# Nanobody variants against a C-type lectin domain-containing protein

Target: ELLLHLAVLRLNKMITESGGKIFTSNGKYADFDATVEKCQEAGGSIATPRSPGENDAILHFVKTHNTYAYLGIKQSLIPGKFQFLNGAQLSYTNWYSNEPAGKGEEECVEMYTDGTWNDKRCNKNHLIVCQF

Starting nanobody, numbered sequentially rather than by an antibody scheme: QVQLVESGGGLVQPGGSLRLSCAASGFTISRYEMAWFRQAPGKEREGVSWLFPNGGSTTYVDSVKDRFTISRHNANNTVYLQMNMLKPEDTAIYYCAAKGLYSSRRSSATGRYWGQGTQVTVSS

Co-folded model of the target and the binder:
Amino acid sequence: ELLLHLAVLRLNKMITESGGKIFTSNGKYADFDATVEKCQEAGGSIATPRSPGENDAILHFVKTHNTYAYLGIKQSLIPGKFQFLNGAQLSYTNWYSNEPAGKGEEECVEMYTDGTWNDKRCNKNHLIVCQF
Amino acid sequence: QVQLVESGGGLVQPGGSLRLSCAASGFTISRYEMAWFRQAPGKEREGVSWLFPNGGSTTYVDSVKDRFTISRHNANNTVYLQMNMLKPEDTAIYYCAAKGLYSSRRSSATGRYWGQGTQVTVSS
């Protein structure tokens, strides 16, 4: 029964998958803090790409809605150094050319519609993408 | 409410040692990135040492590597900076800083927090 539900969601392109992770969006927009909270309330977490396959899975929603999304990556207390929200060092990156700029004011990370990443202020209004 | 209170600063001769303490309240330090920063007279504040959450790694600026050690004691909710082989250039106000892990209900876990600082002076 669970497999049947997943098959229906896949057929309707409501979820994407990579490496055992499931990604989805509710089509709504929020700043970074609200995105983190909304994904947690749904039982997941903010979309956090750890491989090219996961990046592509998230990108599906960014392209479909033609808008940017926040990722589960923030600047460390070390200026210019970014890490996953759990504090782990980034094991995979997909920065847009010459990013991050490293100024310290842009603590959050957004995914562009081509799948590359940019550092950005955390108070912009971006597509909510969660992982499960 | 998050608070960070530093102590342990003072005057010490070159080659000496000090241990700074940062007592935290309002959050559990094991779930936070913790760091020490310092600001020398006439200079910008600079990062010195970082301790990442949940048993994560430590990092140091090159000028203090192998002389300073950051650590935490979870039972006392306190972060320490052991400073050995102190040099006059280590003279500064030392600040404790914290940055929270992602949280479902309260945004305070995502902000940056600073202590008031403690003076360290290394002089003959």
């Amino acid at each position: 029964e669970l497999l049947l539900h997943l098959a229906v969601l896949r057929l309707n392109k409501m979820i994407t998958e990579s490496g055992g992770k499931i990604f989805t969006s509710n089509g709504k927009y929020a700043d970074f803090d609200a995105t983190v909270e909304k994904c947690q309330e749904a039982g997941g977490s903010i979309a956090t790409p750890r491989s090219p396959g996961e990046n592509d899975a998230i990108l599906h929603f960014v392209k479909t809605h033609n808008t940017y999304a926040y990722l589960g990556i923030k600047q460390s207390l070390i200026p210019g150094k970014f890490q996953f929200l759990n504090g782990a060092q980034l094991s995979y990156t997909n920065w847009y050319s010459n990013e991050p700029a490293g100024k310290g004011e842009e603590e959050c990370v957004e995914m562009y519609t081509d799948g590359t990443w940019n550092d950005k202020r955390c108070n912009k209004n971006h597509l909510i993408v969660c992982q499960f | 409410q998050v608070q960070l209170v530093e102590s342990g600063g003072g005057l010490v001769q070159p080659g000496g040692s000090l241990r700074l303490s940062c007592a935290a309240s309002g959050f559990t330090i094991s779930r936070y990135e913790m760091a020490w920063f310092r600001q020398a007279p006439g200079k910008e504040r600079e990062g010195v040492s970082w301790l990442f959450p949940n048993g994560g790694s430590t990092t140091y600026v090159d000028s203090v590597k192998d002389r300073f050690t950051i650590s935490r004691h979870n039972a006392n909710n306190t972060v320490y900076l052991q400073m050995n082989m102190l040099k006059p250039e280590d003279t500064a106000i030392y600040y404790c800083a914290a940055k929270g892990l992602y949280s479902s209900r309260r945004s305070s876990a995502t902000g940056r927090y600073w202590g008031q600082g403690t003076q360290v002076t290394v002089s003959s």

All structures and binding effects here came from prediction, not laboratory measurement.

## Trp50→Glu and Ala98→Val

In this variant, the binder's predicted hold on the target was weaker. Trp50 in CDR2 had covered the target's loop residues Leu77 and Ile78, which Glu would suit poorly, while Ala98 in CDR3 had grazed Leu77. No reliable pose emerged to separate the effects, and the starting design remained the baseline.

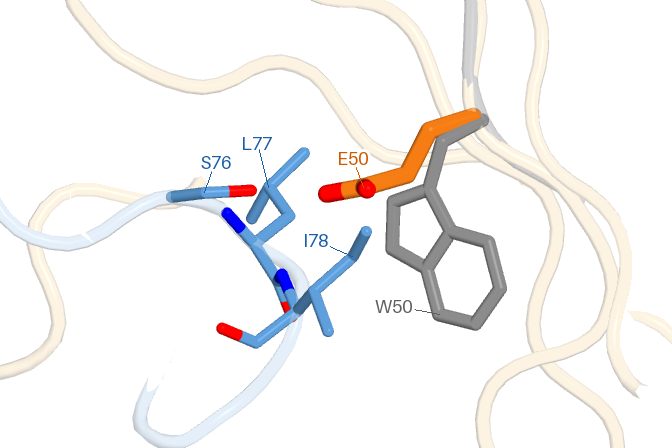
Trp50→Glu, overlaid on the earlier pose, by target Ser76, Leu77 and Ile78, with the old side chain gray, the new orange and the target blue. Throughout, dashed lines are the polar contacts of just the one model drawn; a bond that most other predictions lack is treated as absent in the text.

## Pro53→Thr and Arg112→Met

Judged against the baseline, this pair left predicted binding about the same and was not kept. In CDR2, Thr53 traded proline's packing on target Gly87 for a hydrogen bond to the Asn86 backbone. In CDR3, Met112 still leaned on target Leu77 but lost arginine's salt bridge to Glu107. Binder Lys99 also moved away from the like-charged target Lys74, so gains and losses may have cancelled.

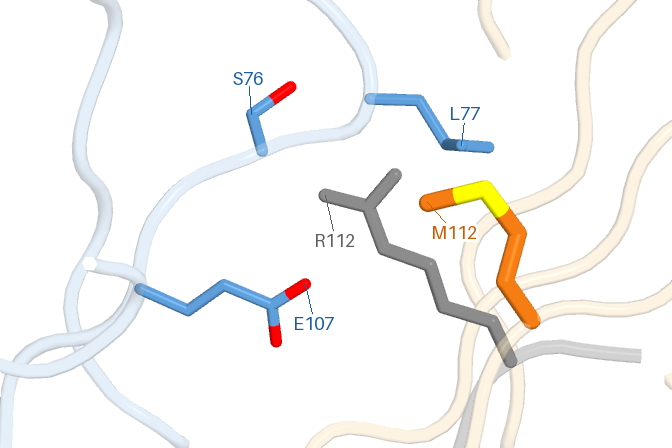
Arg112→Met beside target Ser76, Leu77 and Glu107.

## Leu101→Lys and Arg112→Ser

For this variant, predicted binding deteriorated, and the baseline stood. Leu101 in CDR3 had rested against target Asn86. Serine at 112 was probably too short to reach target Leu77, as Met had, or Glu107. Without a dependable pose, neither swap could be singled out.

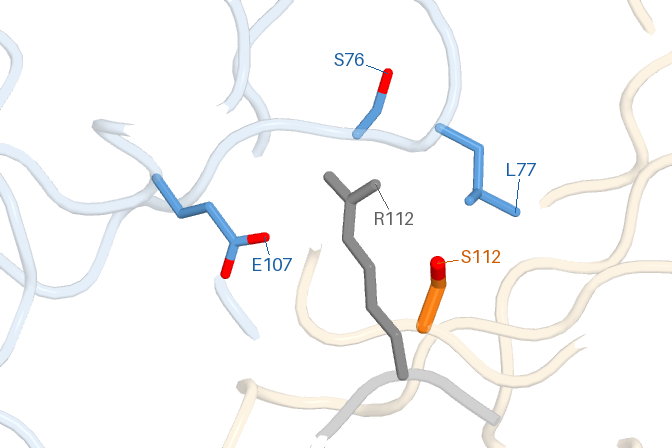
Arg112→Ser near target Ser76, Leu77 and Glu107.

## Lys99→Asn and Ser103→Pro

With these CDR3 swaps, the modelled hold was stronger, and the variant became the baseline. Asn99 kept the hydrogen bond to the target's Gln75 backbone and the packing on Leu77, shedding both a salt bridge to Glu107 and the likely repulsion from Lys74. Pro103 settled against Asp33 and Val36 on a target helix that serine had only brushed.

Binder Leu101 now also lay against target Lys74, while binder Thr110 and Arg112 gained hydrogen bonds to target Asp33 and the Ser76 backbone, respectively. Together, the swaps appeared to seat CDR3 more closely.

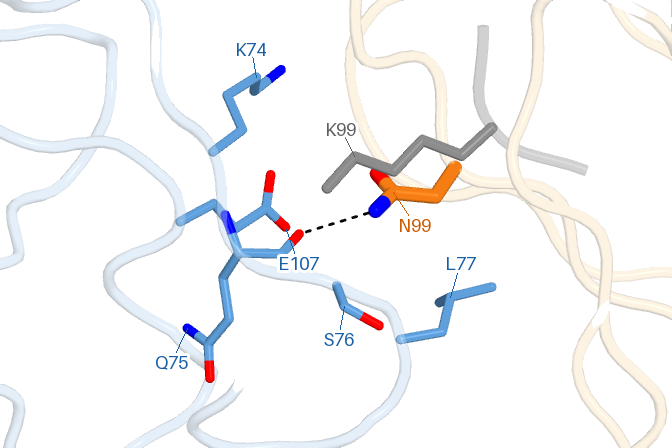
Lys99→Asn among target Lys74, Gln75, Ser76, Leu77 and Glu107.

## Pro53→Asp

Against the baseline, this swap diminished predicted binding and was dropped. Proline had packed on target Gly87, whereas Asp only skimmed Leu85, Asn86 and Gly87. Unlike Thr earlier, it apparently offered no hydrogen bond in exchange.

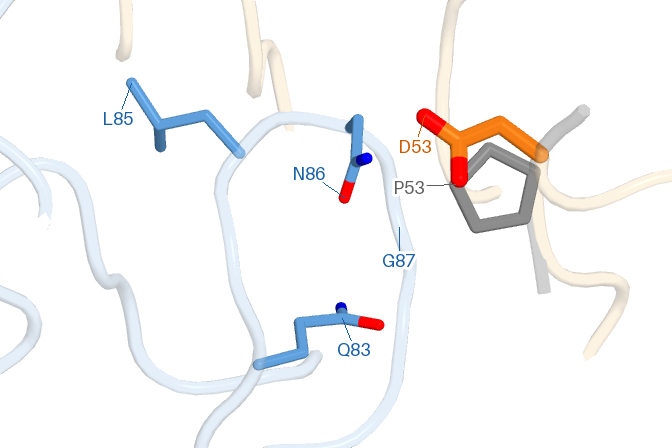
Pro53→Asp beside target Gln83, Leu85, Asn86 and Gly87.

## Ala97→Pro and Ala109→Leu

For this CDR3 pair, computed binding worsened, leaving the baseline in place. Pro97 pressed on target Leu77 more than alanine had, and position 109 made no lasting contact either way. The contacts did not explain the loss, though proline may have strained the base of the loop.

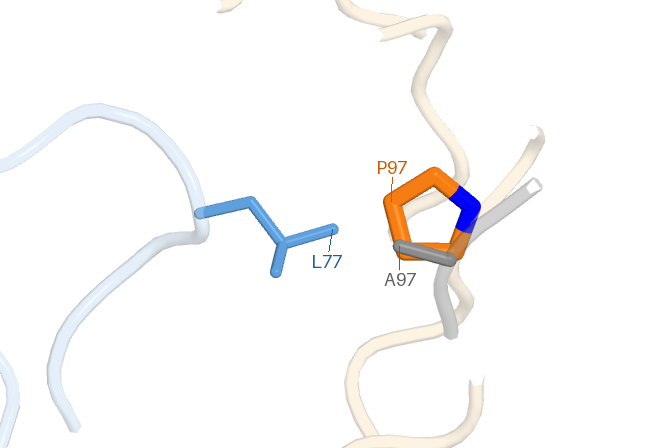
Ala97→Pro next to target Leu77.

## Glu33→Thr and Arg112→Trp

In this variant, the predicted hold was far weaker, and it was discarded. Glu33 in CDR1 had hydrogen-bonded to target Ser76, Gln83 and the Leu77 backbone, a network Thr was probably too short to span. Trp112 could not reproduce arginine's salt bridge to target Glu107. No credible pose formed, and either swap may have been responsible.

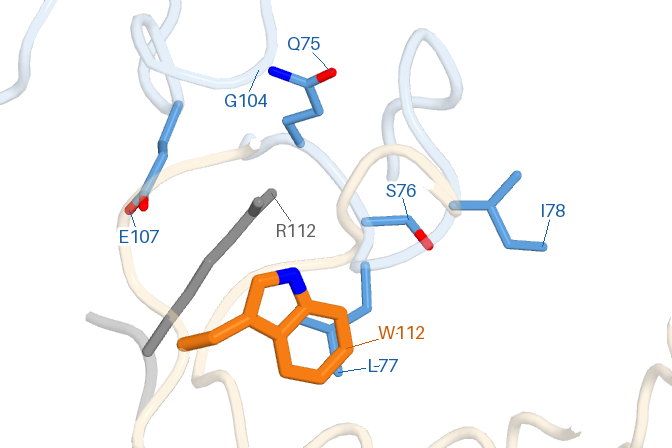
Arg112→Trp, overlaid on the earlier pose, near target Ser76, Leu77 and Glu107.

## Glu33→Gly and Ser57→Gly

Compared with the baseline, these swaps sharply reduced predicted binding and were not kept. The complex had no trustworthy pose. Ser57 in CDR2 had made no stable contact, so the likelier cause was losing the Glu33 side chain that had bonded to target Ser76 and Gln83.

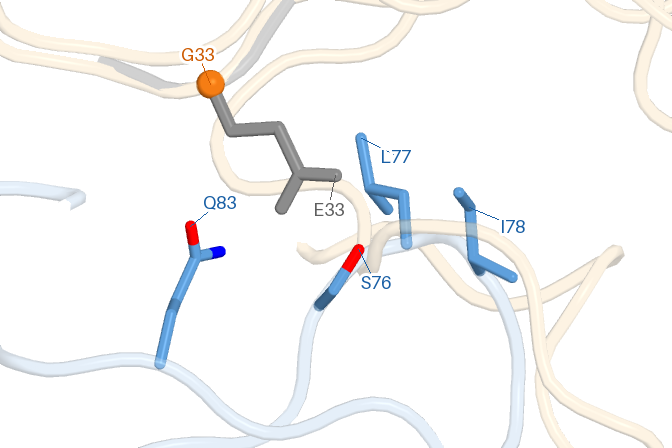
Glu33→Gly, overlaid on the earlier pose, by target Ser76, Leu77, Ile78 and Gln83.

## Pro53→His and Ala98→Trp

For this variant, modelled binding fell steeply, and the baseline held. Both swaps added bulk where compact residues had sat, Pro53 against target Gly87 and Ala98 at the edge of Leu77. Crowding was plausible, but the pose was too uncertain to show it.

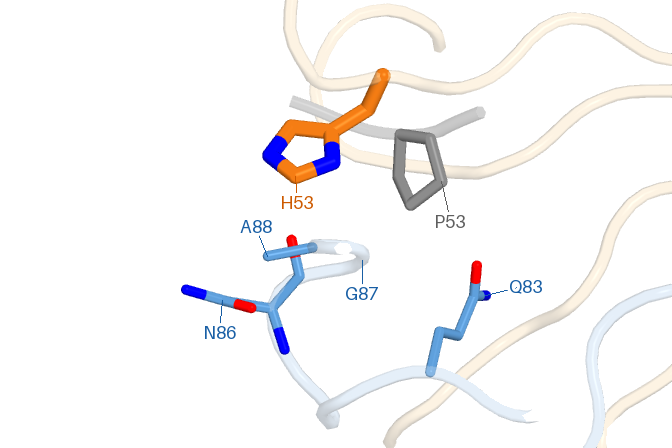
Pro53→His near target Gln83, Asn86, Gly87 and Ala88.

## Arg31→Tyr and Gly100→Leu

With this pair, the predicted hold was stronger, and both swaps entered the baseline. Neither Tyr31 in CDR1 nor Leu100 in CDR3 touched the target consistently. The backbone hydrogen bond to target Lys74 passed from binder Gly100 to Leu101, and binder Pro103 gained packing on target Glu37. The benefit seemed indirect, perhaps through the shape of CDR3.

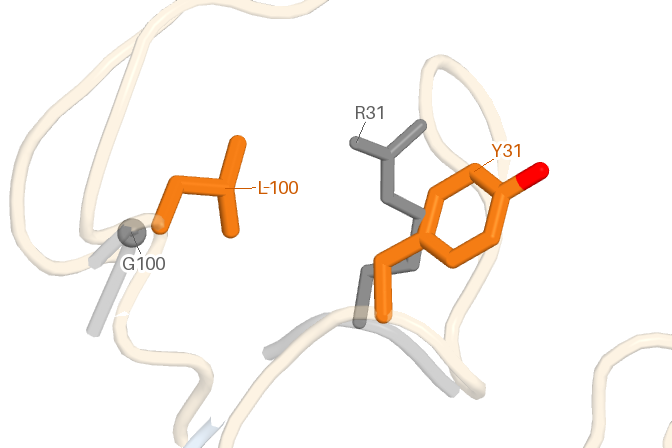
Gly100→Leu and Arg31→Tyr, with no target residue close enough to draw.

## Asn99→Leu and Arg112→Phe

Judged against the baseline, these swaps greatly diminished expected binding and were dropped. Asn99 had hydrogen-bonded to the target's Gln75 backbone, and Arg112 to the Ser76 backbone while pairing with Glu107. Leu and Phe side chains can do neither, which may explain why no convincing pose formed.

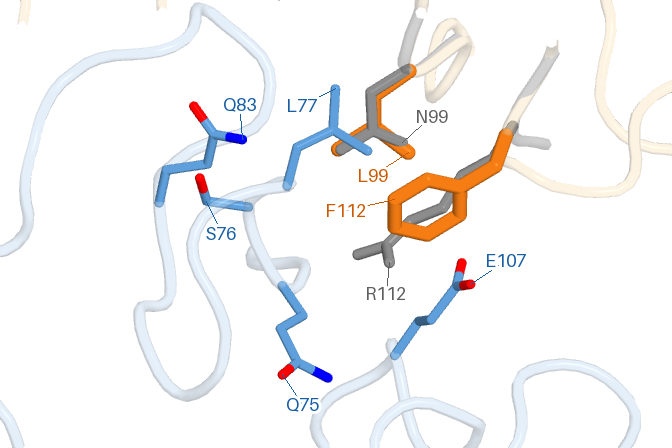
Arg112→Phe and Asn99→Leu, overlaid on the earlier pose, by target Gln75, Ser76, Leu77 and Glu107.

## Asn54→Gly and Tyr102→Arg

For this variant, predicted binding deteriorated badly, and the baseline stayed. Gly54 in CDR2 gave up a faint contact with target Asn86. Arg102 in CDR3 exchanged tyrosine's packing on target Leu85 for a salt bridge to Glu37. Binder Pro103 lost its contact with Glu37, although binder Ala35 gained one with target Leu77. The new charge pair apparently could not offset the losses.

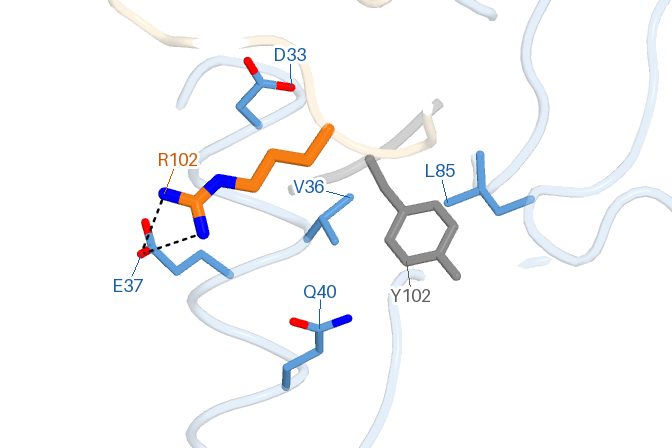
Tyr102→Arg near target Val36, Glu37, Gln40 and Leu85.

## Ala98→Tyr and Thr110→Arg

In this variant, the computed hold was much weaker, and it was set aside without a usable pose. Tyr98 again put bulk near target Leu77. Arg110 replaced the threonine that had hydrogen-bonded to target Asp33, and despite its complementary charge may have been too long. Either could have mattered.

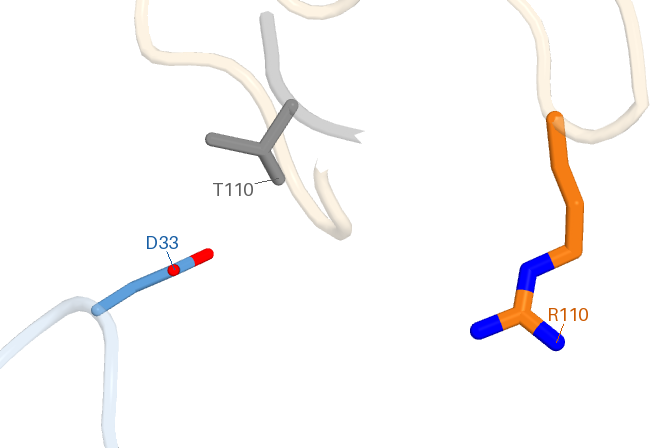
Thr110→Arg, overlaid on the earlier pose, beside target Asp33.

## Ser107→Gly

Relative to the baseline, this swap improved predicted binding and was carried forward. Ser107 in CDR3 had no persistent contact, whereas the Gly107 backbone hydrogen-bonded to target Glu37. Neighboring binder Arg106 gained a salt bridge to target Glu41. Glycine's flexibility probably let the loop turn toward this acidic helix.

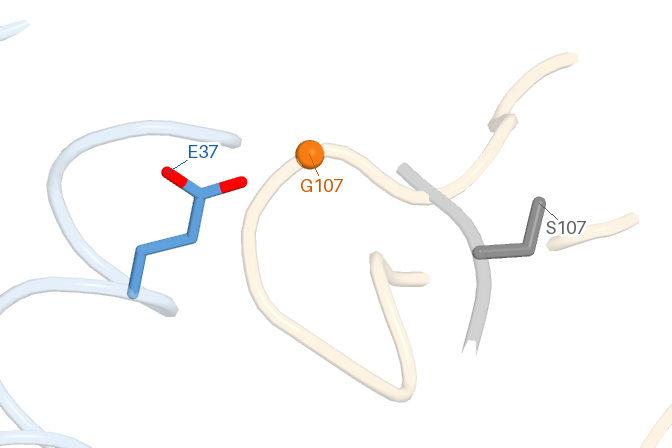
Ser107→Gly beside target Glu37, with the old binder overlaid on the new pose.

## Asn54→Gly and Thr110→Ala

For this variant, modelled binding declined, and the baseline was retained. Gly54 again lost the light touch on target Asn86. Ala110, lacking a hydroxyl, gave up threonine's hydrogen bond and packing on target Asp33. Binder Phe52, Pro103 and Arg106 also lost contacts with target Ile78, Gln40 and Glu41, respectively, suggesting a wider loosening.

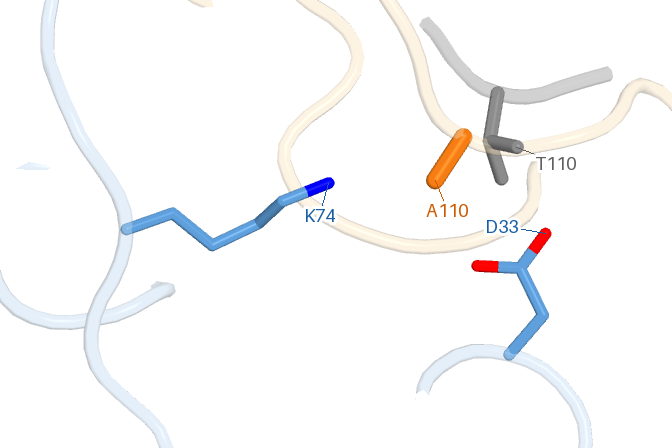
Thr110→Ala near target Asp33 and Lys74.

## The resulting design

The best design carried Arg31→Tyr, Lys99→Asn, Gly100→Leu, Ser103→Pro and Ser107→Gly. It was predicted to bind far better than the start, with moderate confidence in the modelled interface.

Final sequence: QVQLVESGGGLVQPGGSLRLSCAASGFTISYYEMAWFRQAPGKEREGVSWLFPNGGSTTYVDSVKDRFTISRHNANNTVYLQMNMLKPEDTAIYYCAANLLYPSRRGSATGRYWGQGTQVTVSS

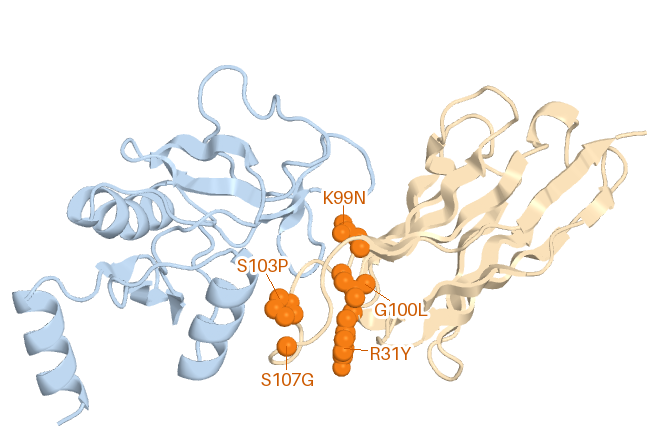
The final complex, with the target pale blue, the binder pale orange and the changed side chains as orange spheres.

## What this target wants

Around the target's Leu77 and Ile78, the predictions favored aromatic cover from binder Phe37, Trp50 and Phe52, bordered by polar anchors. These were Glu33, reaching target Ser76 and Gln83; neutral Asn99, bonding to the Gln75 backbone near positive Lys74; and Arg112, pairing with Glu107, although Met112 was tolerated in one pair.

Along the target's acidic helix, they favored compact Pro103, a hydroxyl at 110 for Asp33, and a flexible Gly107 that appeared to bring Arg106 to Glu41. Nearby, binder Leu101 and Tyr102 supplied hydrophobic packing on target Leu85, and Pro53 fitted against Gly87.

The predictions disfavored Asp at binder position 53. They also went against variants that shortened Glu33, enlarged Ala98, removed the Asn54 side chain, placed an aromatic at 112 or traded packing for charge, though these were tried only in pairs.